# Fitting a minibinder to a DUF7793 domain-containing protein

A phenylalanine stands out from a helix of the target, a DUF7793 domain-containing protein from Flavobacteriaceae. Around it lie nonpolar side chains, small polar ones and positive charges.

Target sequence, possibly one domain of the protein: MDYDYENKYAGYKLRDRILYITFKKSLNITYDVARKLVQDRLRFQSFSNFDVICDISDVKSIQSEARTYLSTYGSNLLANVALVSTNATVYTMALFYIRINNPKAPTRLFKSINEAIDYIKSIKKL

Starting minibinder, 66 residues: MTLPPWSSLSPRARRKAREALRELPPDEPRSAVAAAARSLLDGGDAEDREFAQAYQVLLREAEERQ

In silico complex, binder last:
């Protein structure tokens, strides 16, 4: 996928008013990584609110402090969040994230990008 | 390691674990579930570890009822 912006940790693309984020391979999400991901996201969004599809399949680990940050301040300017994992362990980790940290933005979990796209389009009335 | 008694776990951890088990796909591989839970036990804070313990108690009980 061609990104509109990328950093060391993720690629970002805006298409049809949906923000797509794809995490890079074997990413360990520390608190500092989470802060960079969010800082770059907010700038990329031009501080506007968007629905998000986030492919987390390649995440390897995430710190407790990073989860707390992402679920609170790191959810700013996210309308609806669809998390996608084709990796079963990551999928289960994301389920635990949602139930432990209860992210501020409404968050759903999917096993495929196509399911996530269908979901977001259904709620956007596109 | 021996899991703690269910009653010794906080109501908050028990509630969150029930929600997570209810939402776990029935075809989710047990190895993936075990790996995710181990990640919380090894690298999580105290709340993460209590959630993982509560989740493992519920999972064991569900398997025993089969």
């Amino acid at each position: 996928m061609d990104y509109d912006y990328e950093n060391k940790y993720a690629g970002y693309k805006l298409r049809d008013r949906i923000l797509y984020i794809t995490f890079k391979k074997s990413l360990n999400i520390t608190y500092d990584v989470a802060r960079k991901l969010v800082q770059d996201r907010l700038r990329f969004q031009s501080f506007s609110n968007f629905d998000v599809i986030c492919d987390i399949s390649d995440v390897k680990s995430i710190q407790s402090e990073a989860r707390t940050y992402l679920s609170t301040y790191g959810s700013n300017l996210l309308a609806n969040v669809a998390l996608v994992s084709t990796n079963a362990t990551v999928y289960t980790m994301a389920l635990f994230y949602i139930r432990i940290n209860n992210p501020k933005a409404p968050t759903r979990l999917f096993k495929s990008i196509n399911e996530a796209i269908d979901y977001i389009k259904s709620i956007k009335k596109l | 390691m021996t899991l703690p008694p269910w009653s010794s776990l906080s109501p908050r951890a028990r509630r969150k674990a029930r929600e997570a088990l209810r939402e776990l796909p029935p075809d989710e591989p047990r190895s993936a579930v075990a790996a995710a839970a181990r990640s919380l036990l090894d690298g999580g804070d105290a709340e993460d570890r209590e959630f993982a313990q509560a989740y493992q108690v519920l999972l064991r009980e569900a398997e025993e009822r089969q």

That phenylalanine is the target's F96, and the binder meets the site with three helices and the loops between them. All structures and changes in binding described here are computed predictions, with no measurement behind them. Each trial makes one or more swaps in the binder and is compared with the parent sequence, the best design up to that point.

## Helix 2 and the loop before it

What does A35V do in helix 2? It is predicted to strengthen binding. Alanine only grazes the target's T89, while valine rests against it, probably because its extra methyl groups bridge a small gap. V35 enters the parent sequence.

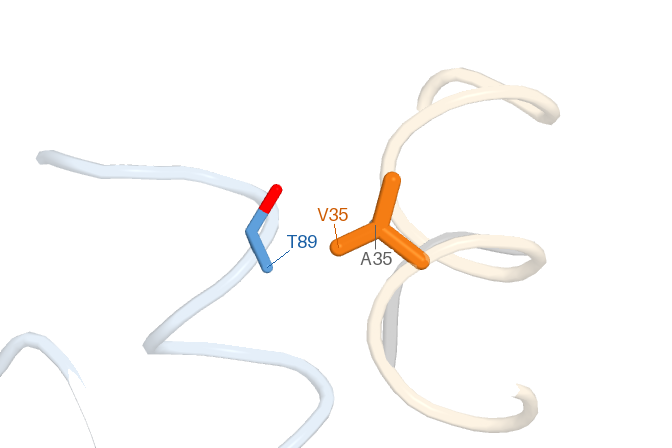
A35V beside target T89, with the old side chain in gray, the new in orange and the target in blue. In every panel, a dashed line is a polar contact in that particular model; the text follows the consensus of the predictions, so the two can differ.

One turn along the helix, what comes of S39A? Predicted affinity is about the same, and the swap is not kept. Neither residue makes lasting contact with the target, so the serine hydroxyl seems to matter little.

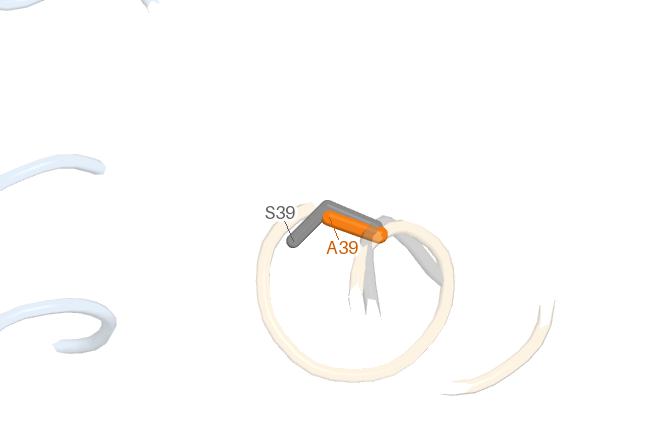
S39A, with no target residue near enough to draw.

How does the loop take P29V? Predicted binding is far weaker. Proline lies against the target's A88, whereas the valine variant cannot be placed reliably on the target. Proline's ring restricts the backbone and may hold this loop in shape, and the parent sequence retains it.

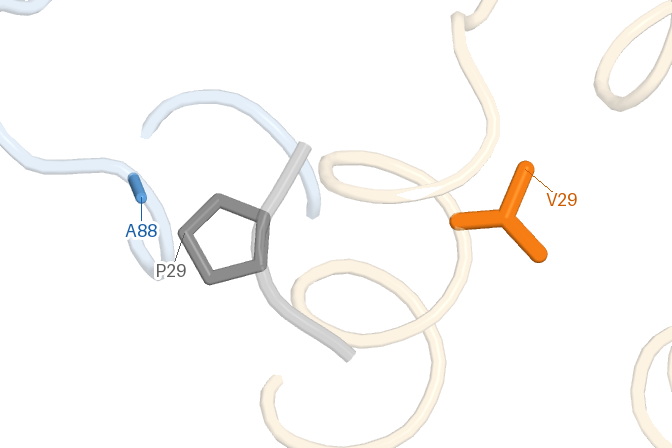
P29V overlaid on the parent's pose, near target A88.

Back in helix 2, what about V35Y? The predicted effect is strongly negative, so valine stays. Both side chains sit against the target's T89, and the contacts alone do not explain the drop. With valine ahead of both alanine and tyrosine, the space may suit an intermediate size.

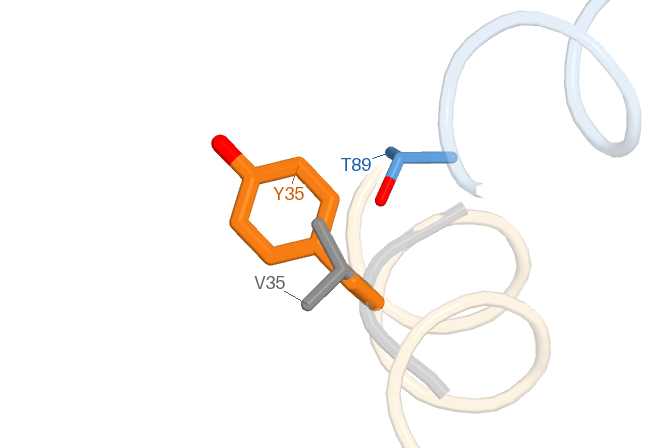
V35Y next to target T89.

## The charged rim and the nonpolar centre

What happens with D48Q in helix 3? Predicted affinity is much lower. Glutamine keeps the hydrogen bond to the target's S64 but loses aspartate's salt bridge to its R67. It also meets target I100, which binder L40 no longer reaches. The missing charge is a likely cause, and D48 remains.

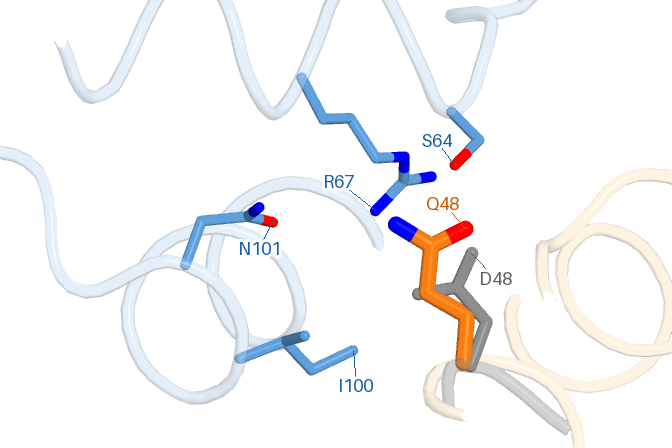
D48Q among target S64, R67, I100 and N101.

How do P25R, A36W, F51V and Y55M fare together? They are predicted to weaken binding greatly and are dropped, with no trustworthy complex emerging. In the parent, loop residue P25 lies on target Y91 and K111, A36 in helix 2 nestles among target T92, M93 and F96, and F51 and Y55 in helix 3 also meet F96. Tryptophan may overfill alanine's space while helix 3 loses its aromatic contacts, but no swap is isolated.

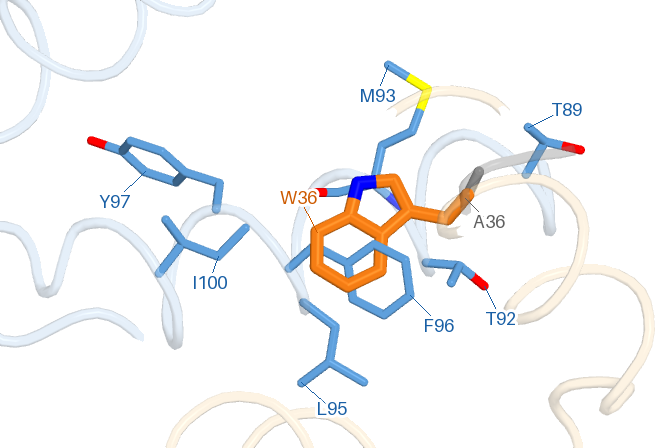
A36W overlaid on the parent's pose, with target residues including T92, M93 and F96.

What follows from M1V, S7D, E28I and V35A? Predicted binding is essentially unchanged, and the parent sequence stands. Binder positions 1 and 7 make no stable target contact. In the loop, I28 still meets target A88 and gains Y91, but gives up glutamate's hydrogen bond to target T92 and salt bridge to K111. A35 draws back from target T89, a loss that a gain elsewhere may offset.

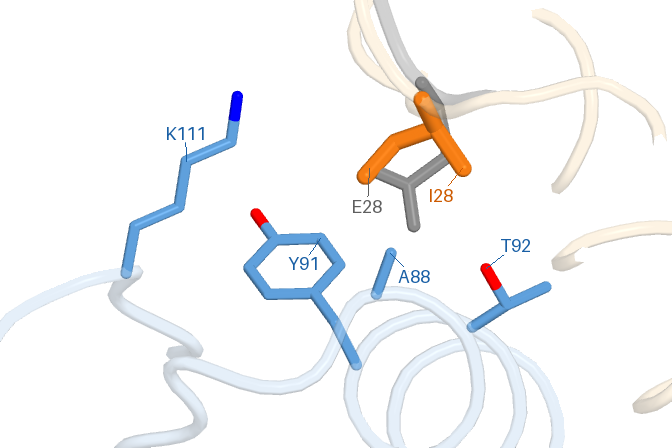
E28I with target A88, Y91, T92 and K111.

## Helix 1 and the loops

What is the effect of K16L, E23K, V33S and D45N? Predicted affinity is far lower, and none is kept. In helix 1, K23 replaces a salt bridge to the target's R99 with a nearby like charge, and L16 loses lysine's hydrogen bond to the backbone of target I100. Binder A20 also parts from R99, and binder L40 from I100. Contacts at positions 33 and 45 change little, so the helix 1 swaps are the likelier cause.

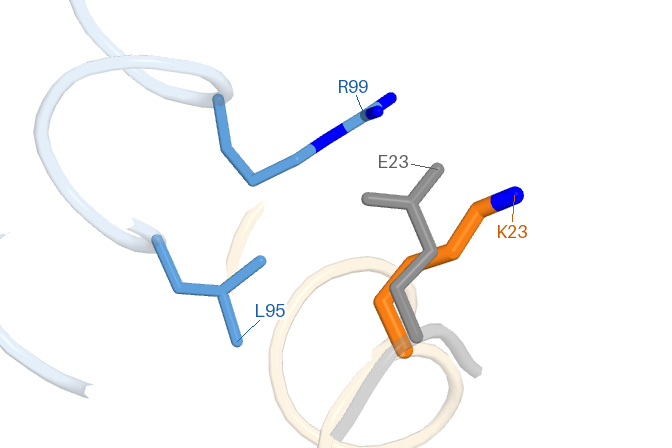
E23K beside target L95 and R99.

And E23N alone? It is predicted to weaken binding sharply, so E23 stays. Glutamate lies along the target's R99 and pairs with its charge, while the shorter, neutral asparagine leaves the binder's placement uncertain. Removing the attraction appears costly even when no repulsion is added.

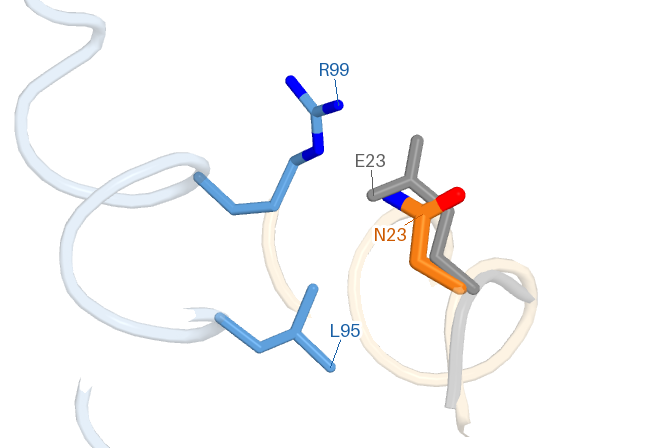
E23N overlaid on the parent's pose, near target L95 and R99.

Where do S7D, E28I, R38Q and D45T lead? Predicted affinity is higher, and all four join the parent sequence. I28 again trades polar bonds for a nonpolar fit against the target's A88 and Y91. T45 gives up a hydrogen bond and merely brushes target S64, while positions 7 and 38 have no regular partner. Isoleucine may help now that V35 is present, though the credit belongs to the whole set.

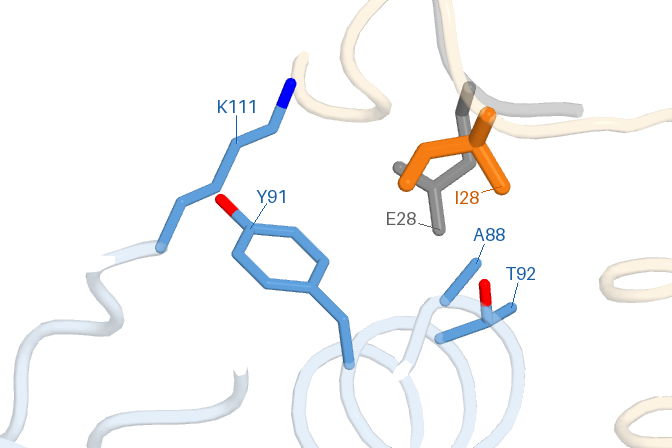
E28I amid target A88, Y91, T92 and K111.

How does this parent respond to K16Q, E19R, P25W and L40I? Predicted binding is much weaker, and the set is discarded. Q16 loses the backbone hydrogen bond to target I100, R19 brings a positive charge up to target R99, and W25 abandons proline's contacts with target Y91 and K111. Binder D27 and I28 lose their holds on target K111 and A88 respectively, suggesting a displaced loop. I40 preserves leucine's contacts.

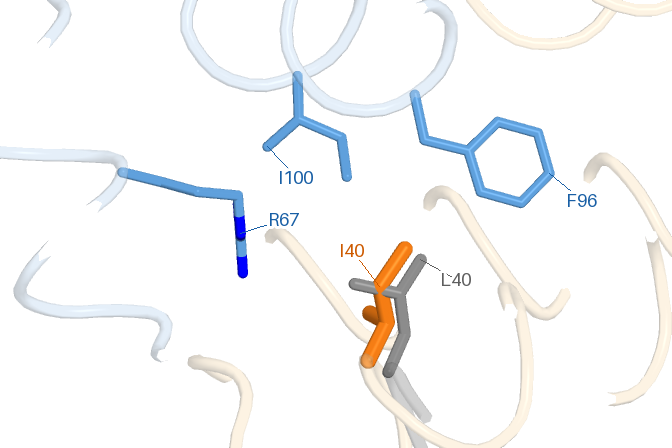
L40I with target R67, F96 and I100.

## The central face and its flanking loop

What do L24F, P29A, A36E and F51R bring? The predicted effect is heavily negative, with no dependable bound arrangement, and the parent is retained. There, L24 meets target L95 and P29 skims target A88, while A36 and F51 flank target F96. Putting charges at those last two positions plausibly buries them against a nonpolar surface, though the loop swaps could also contribute.

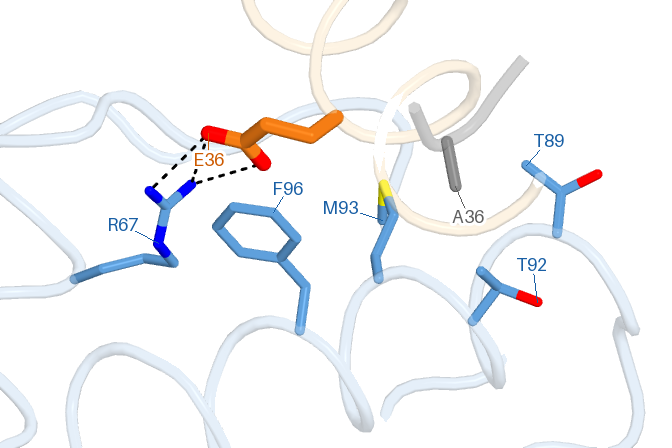
A36E with target R67, T89, T92, M93 and F96.

What if the swaps are A20W, P29F, A32L and F51I? Predicted affinity is far lower, the binding geometry is unresolved, and none is adopted. In the parent, A20 fits against target F96 and R99, and A32 against target A88 and T89. Where a methyl group already reaches the target, a larger side chain may push the helices away. The loop's proline and the ring at position 51 go too, so the cause may be shared.

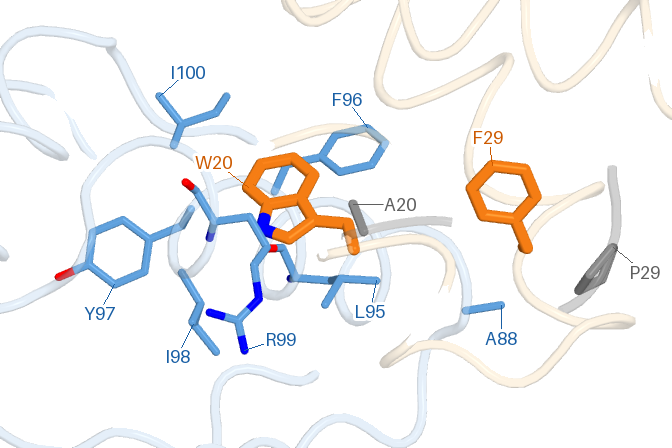
A20W and P29F overlaid on the parent's pose, with target residues including A88, F96 and R99.

What results from I28E, V35A, A46P and Y55F? The predicted effect is roughly neutral, leaving the parent as it is. E28 regains its bonds to target T92 and K111 but loses Y91, and A35 loosens against target T89. F55 still meets target F96, and position 46 stays out of contact. Undoing two adopted swaps might be expected to cost something, and the contacts do not show why this set holds level.

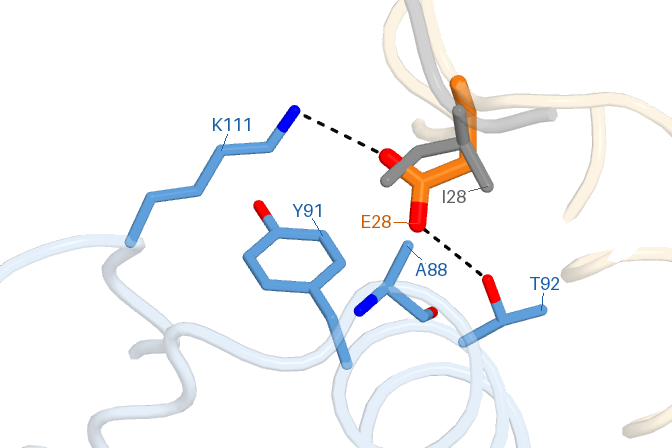
I28E with target A88, Y91, T92 and K111.

Does P26G in the loop make a difference? Predicted binding hardly moves, and the swap is not carried forward. Neither residue engages the target consistently. Glycine's flexibility seems tolerable here, so the sensitivity of P29 need not extend to every proline.

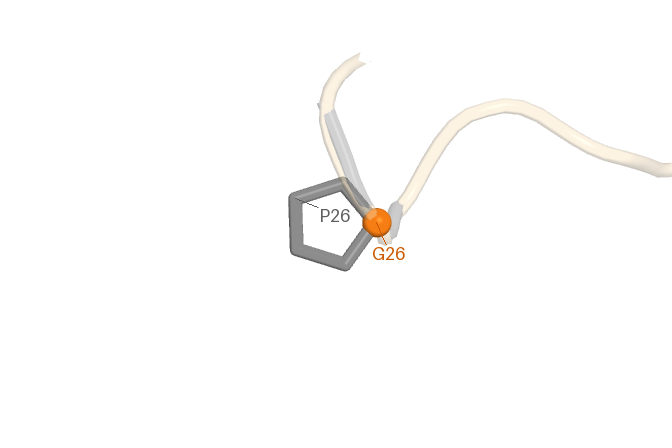
P26G, with no target residue within drawing range.

How about A20F, E23W, A32Q and A36F? Together they are predicted to weaken binding severely, and they are set aside without a credible docked structure. Three alanines that fit closely along the target, from its A88 to its R99, all grow, and the charge that pairs with R99 disappears. Crowding, the lost salt bridge or both could be responsible.

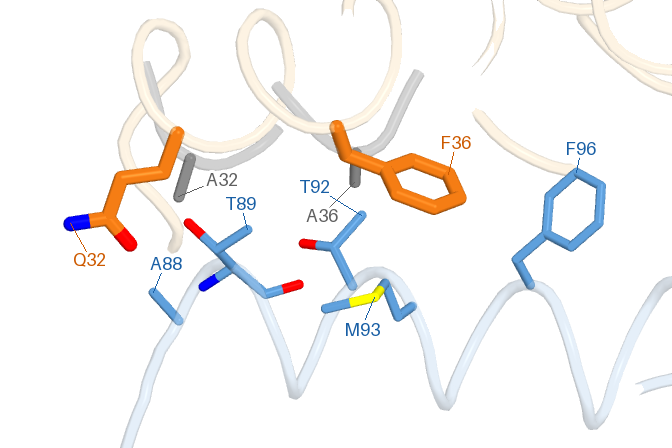
A36F and A32Q facing target A88, T89, T92, M93 and F96.

## Along the three helices

What becomes of the binder with E19S, E23P, V33E and G43I? Its predicted affinity is much lower and its position on the target unclear, so the parent carries on. Proline removes the charge facing target R99 and may kink helix 1, while E33 puts a charge where valine meets target T92. E19 and G43 have little or no target contact, although their swaps cannot be cleared.

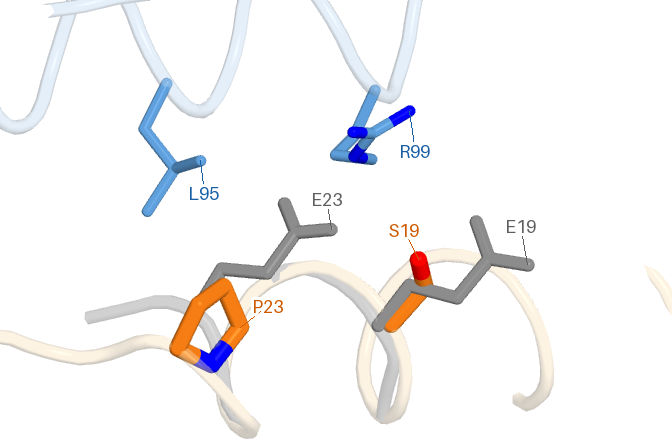
E23P and E19S overlaid on the parent's pose, near target L95 and R99.

What do L21F, S39T, Q53R and Y55F add up to? Predicted affinity stays about level, and the parent is unchanged. The first three positions have no settled target contact, and F55 keeps a ring against target F96, again suggesting that the tyrosine hydroxyl is dispensable. Binder E19 gains contact with target R99 as binder I28 loses target Y91.

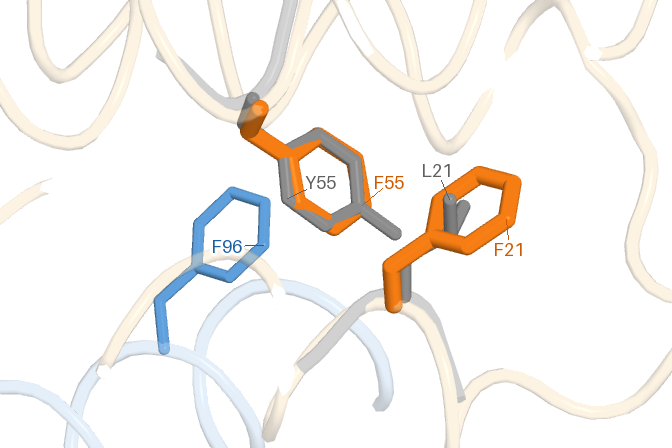
Y55F and L21F with target F96.

How do L24A, I28V, V35P and L40I turn out? Predicted binding is far weaker, and they are not retained. A24 scarcely reaches target L95, V28 leaves target A88 and Y91, and P35 only skims target T89 and may distort helix 2. New contacts appear, including binder I40 with target R67, but binder A20 and A36 both lose target F96, and K16 loses its hydrogen bond. The central fit seems to have slipped.

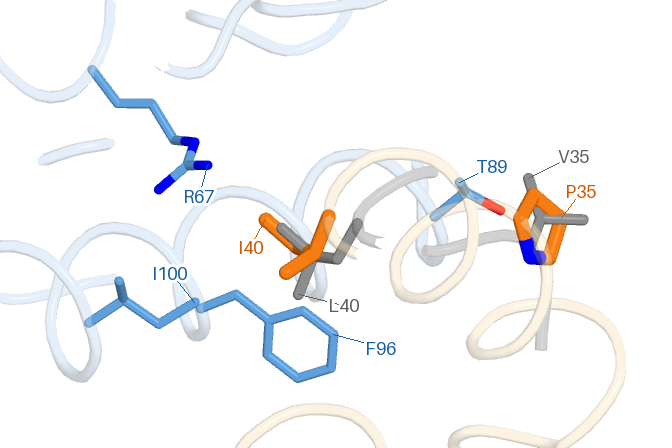
L40I and V35P with target R67, T89, F96 and I100.

## The whole interface

The best design carries S7D, E28I, A35V, R38Q and D45T. Its predicted binding is far stronger than that of the starting binder, and its interface is modelled with confidence.

Final sequence: MTLPPWDSLSPRARRKAREALRELPPDIPRSAVAVAAQSLLDGGTAEDREFAQAYQVLLREAEERQ

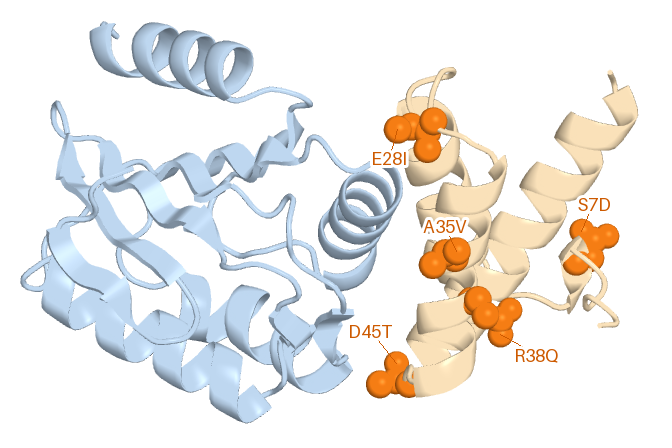
The final complex, with the target in pale blue, the binder in pale orange and side chains that differ from the start as orange spheres.

The predictions favor a close nonpolar fit around the target's F96 and I100, with small residues at binder positions 20 and 36, leucine at 40 and aromatic rings at 51 and 55. Binder A32 extends that fit to target A88 and T89, and binder L24 to target L95. These preferences rest on contacts and grouped swaps, whereas single swaps directly support valine at 35 and proline at 29.

At the rim, they favor acidic side chains at binder positions 23 and 48, facing the target's R99 and R67. The best design also keeps K16 bonded to the backbone of target I100, and P25 and D27 against target K111. Position 28 accommodates either isoleucine or glutamate.

The changes to avoid, by these predictions, are neutralizing E23 or D48, bringing positive charge toward target R99, putting bulk or charge in place of the closely fitted alanines, enlarging V35 to tyrosine, and introducing proline at contact positions within the helices.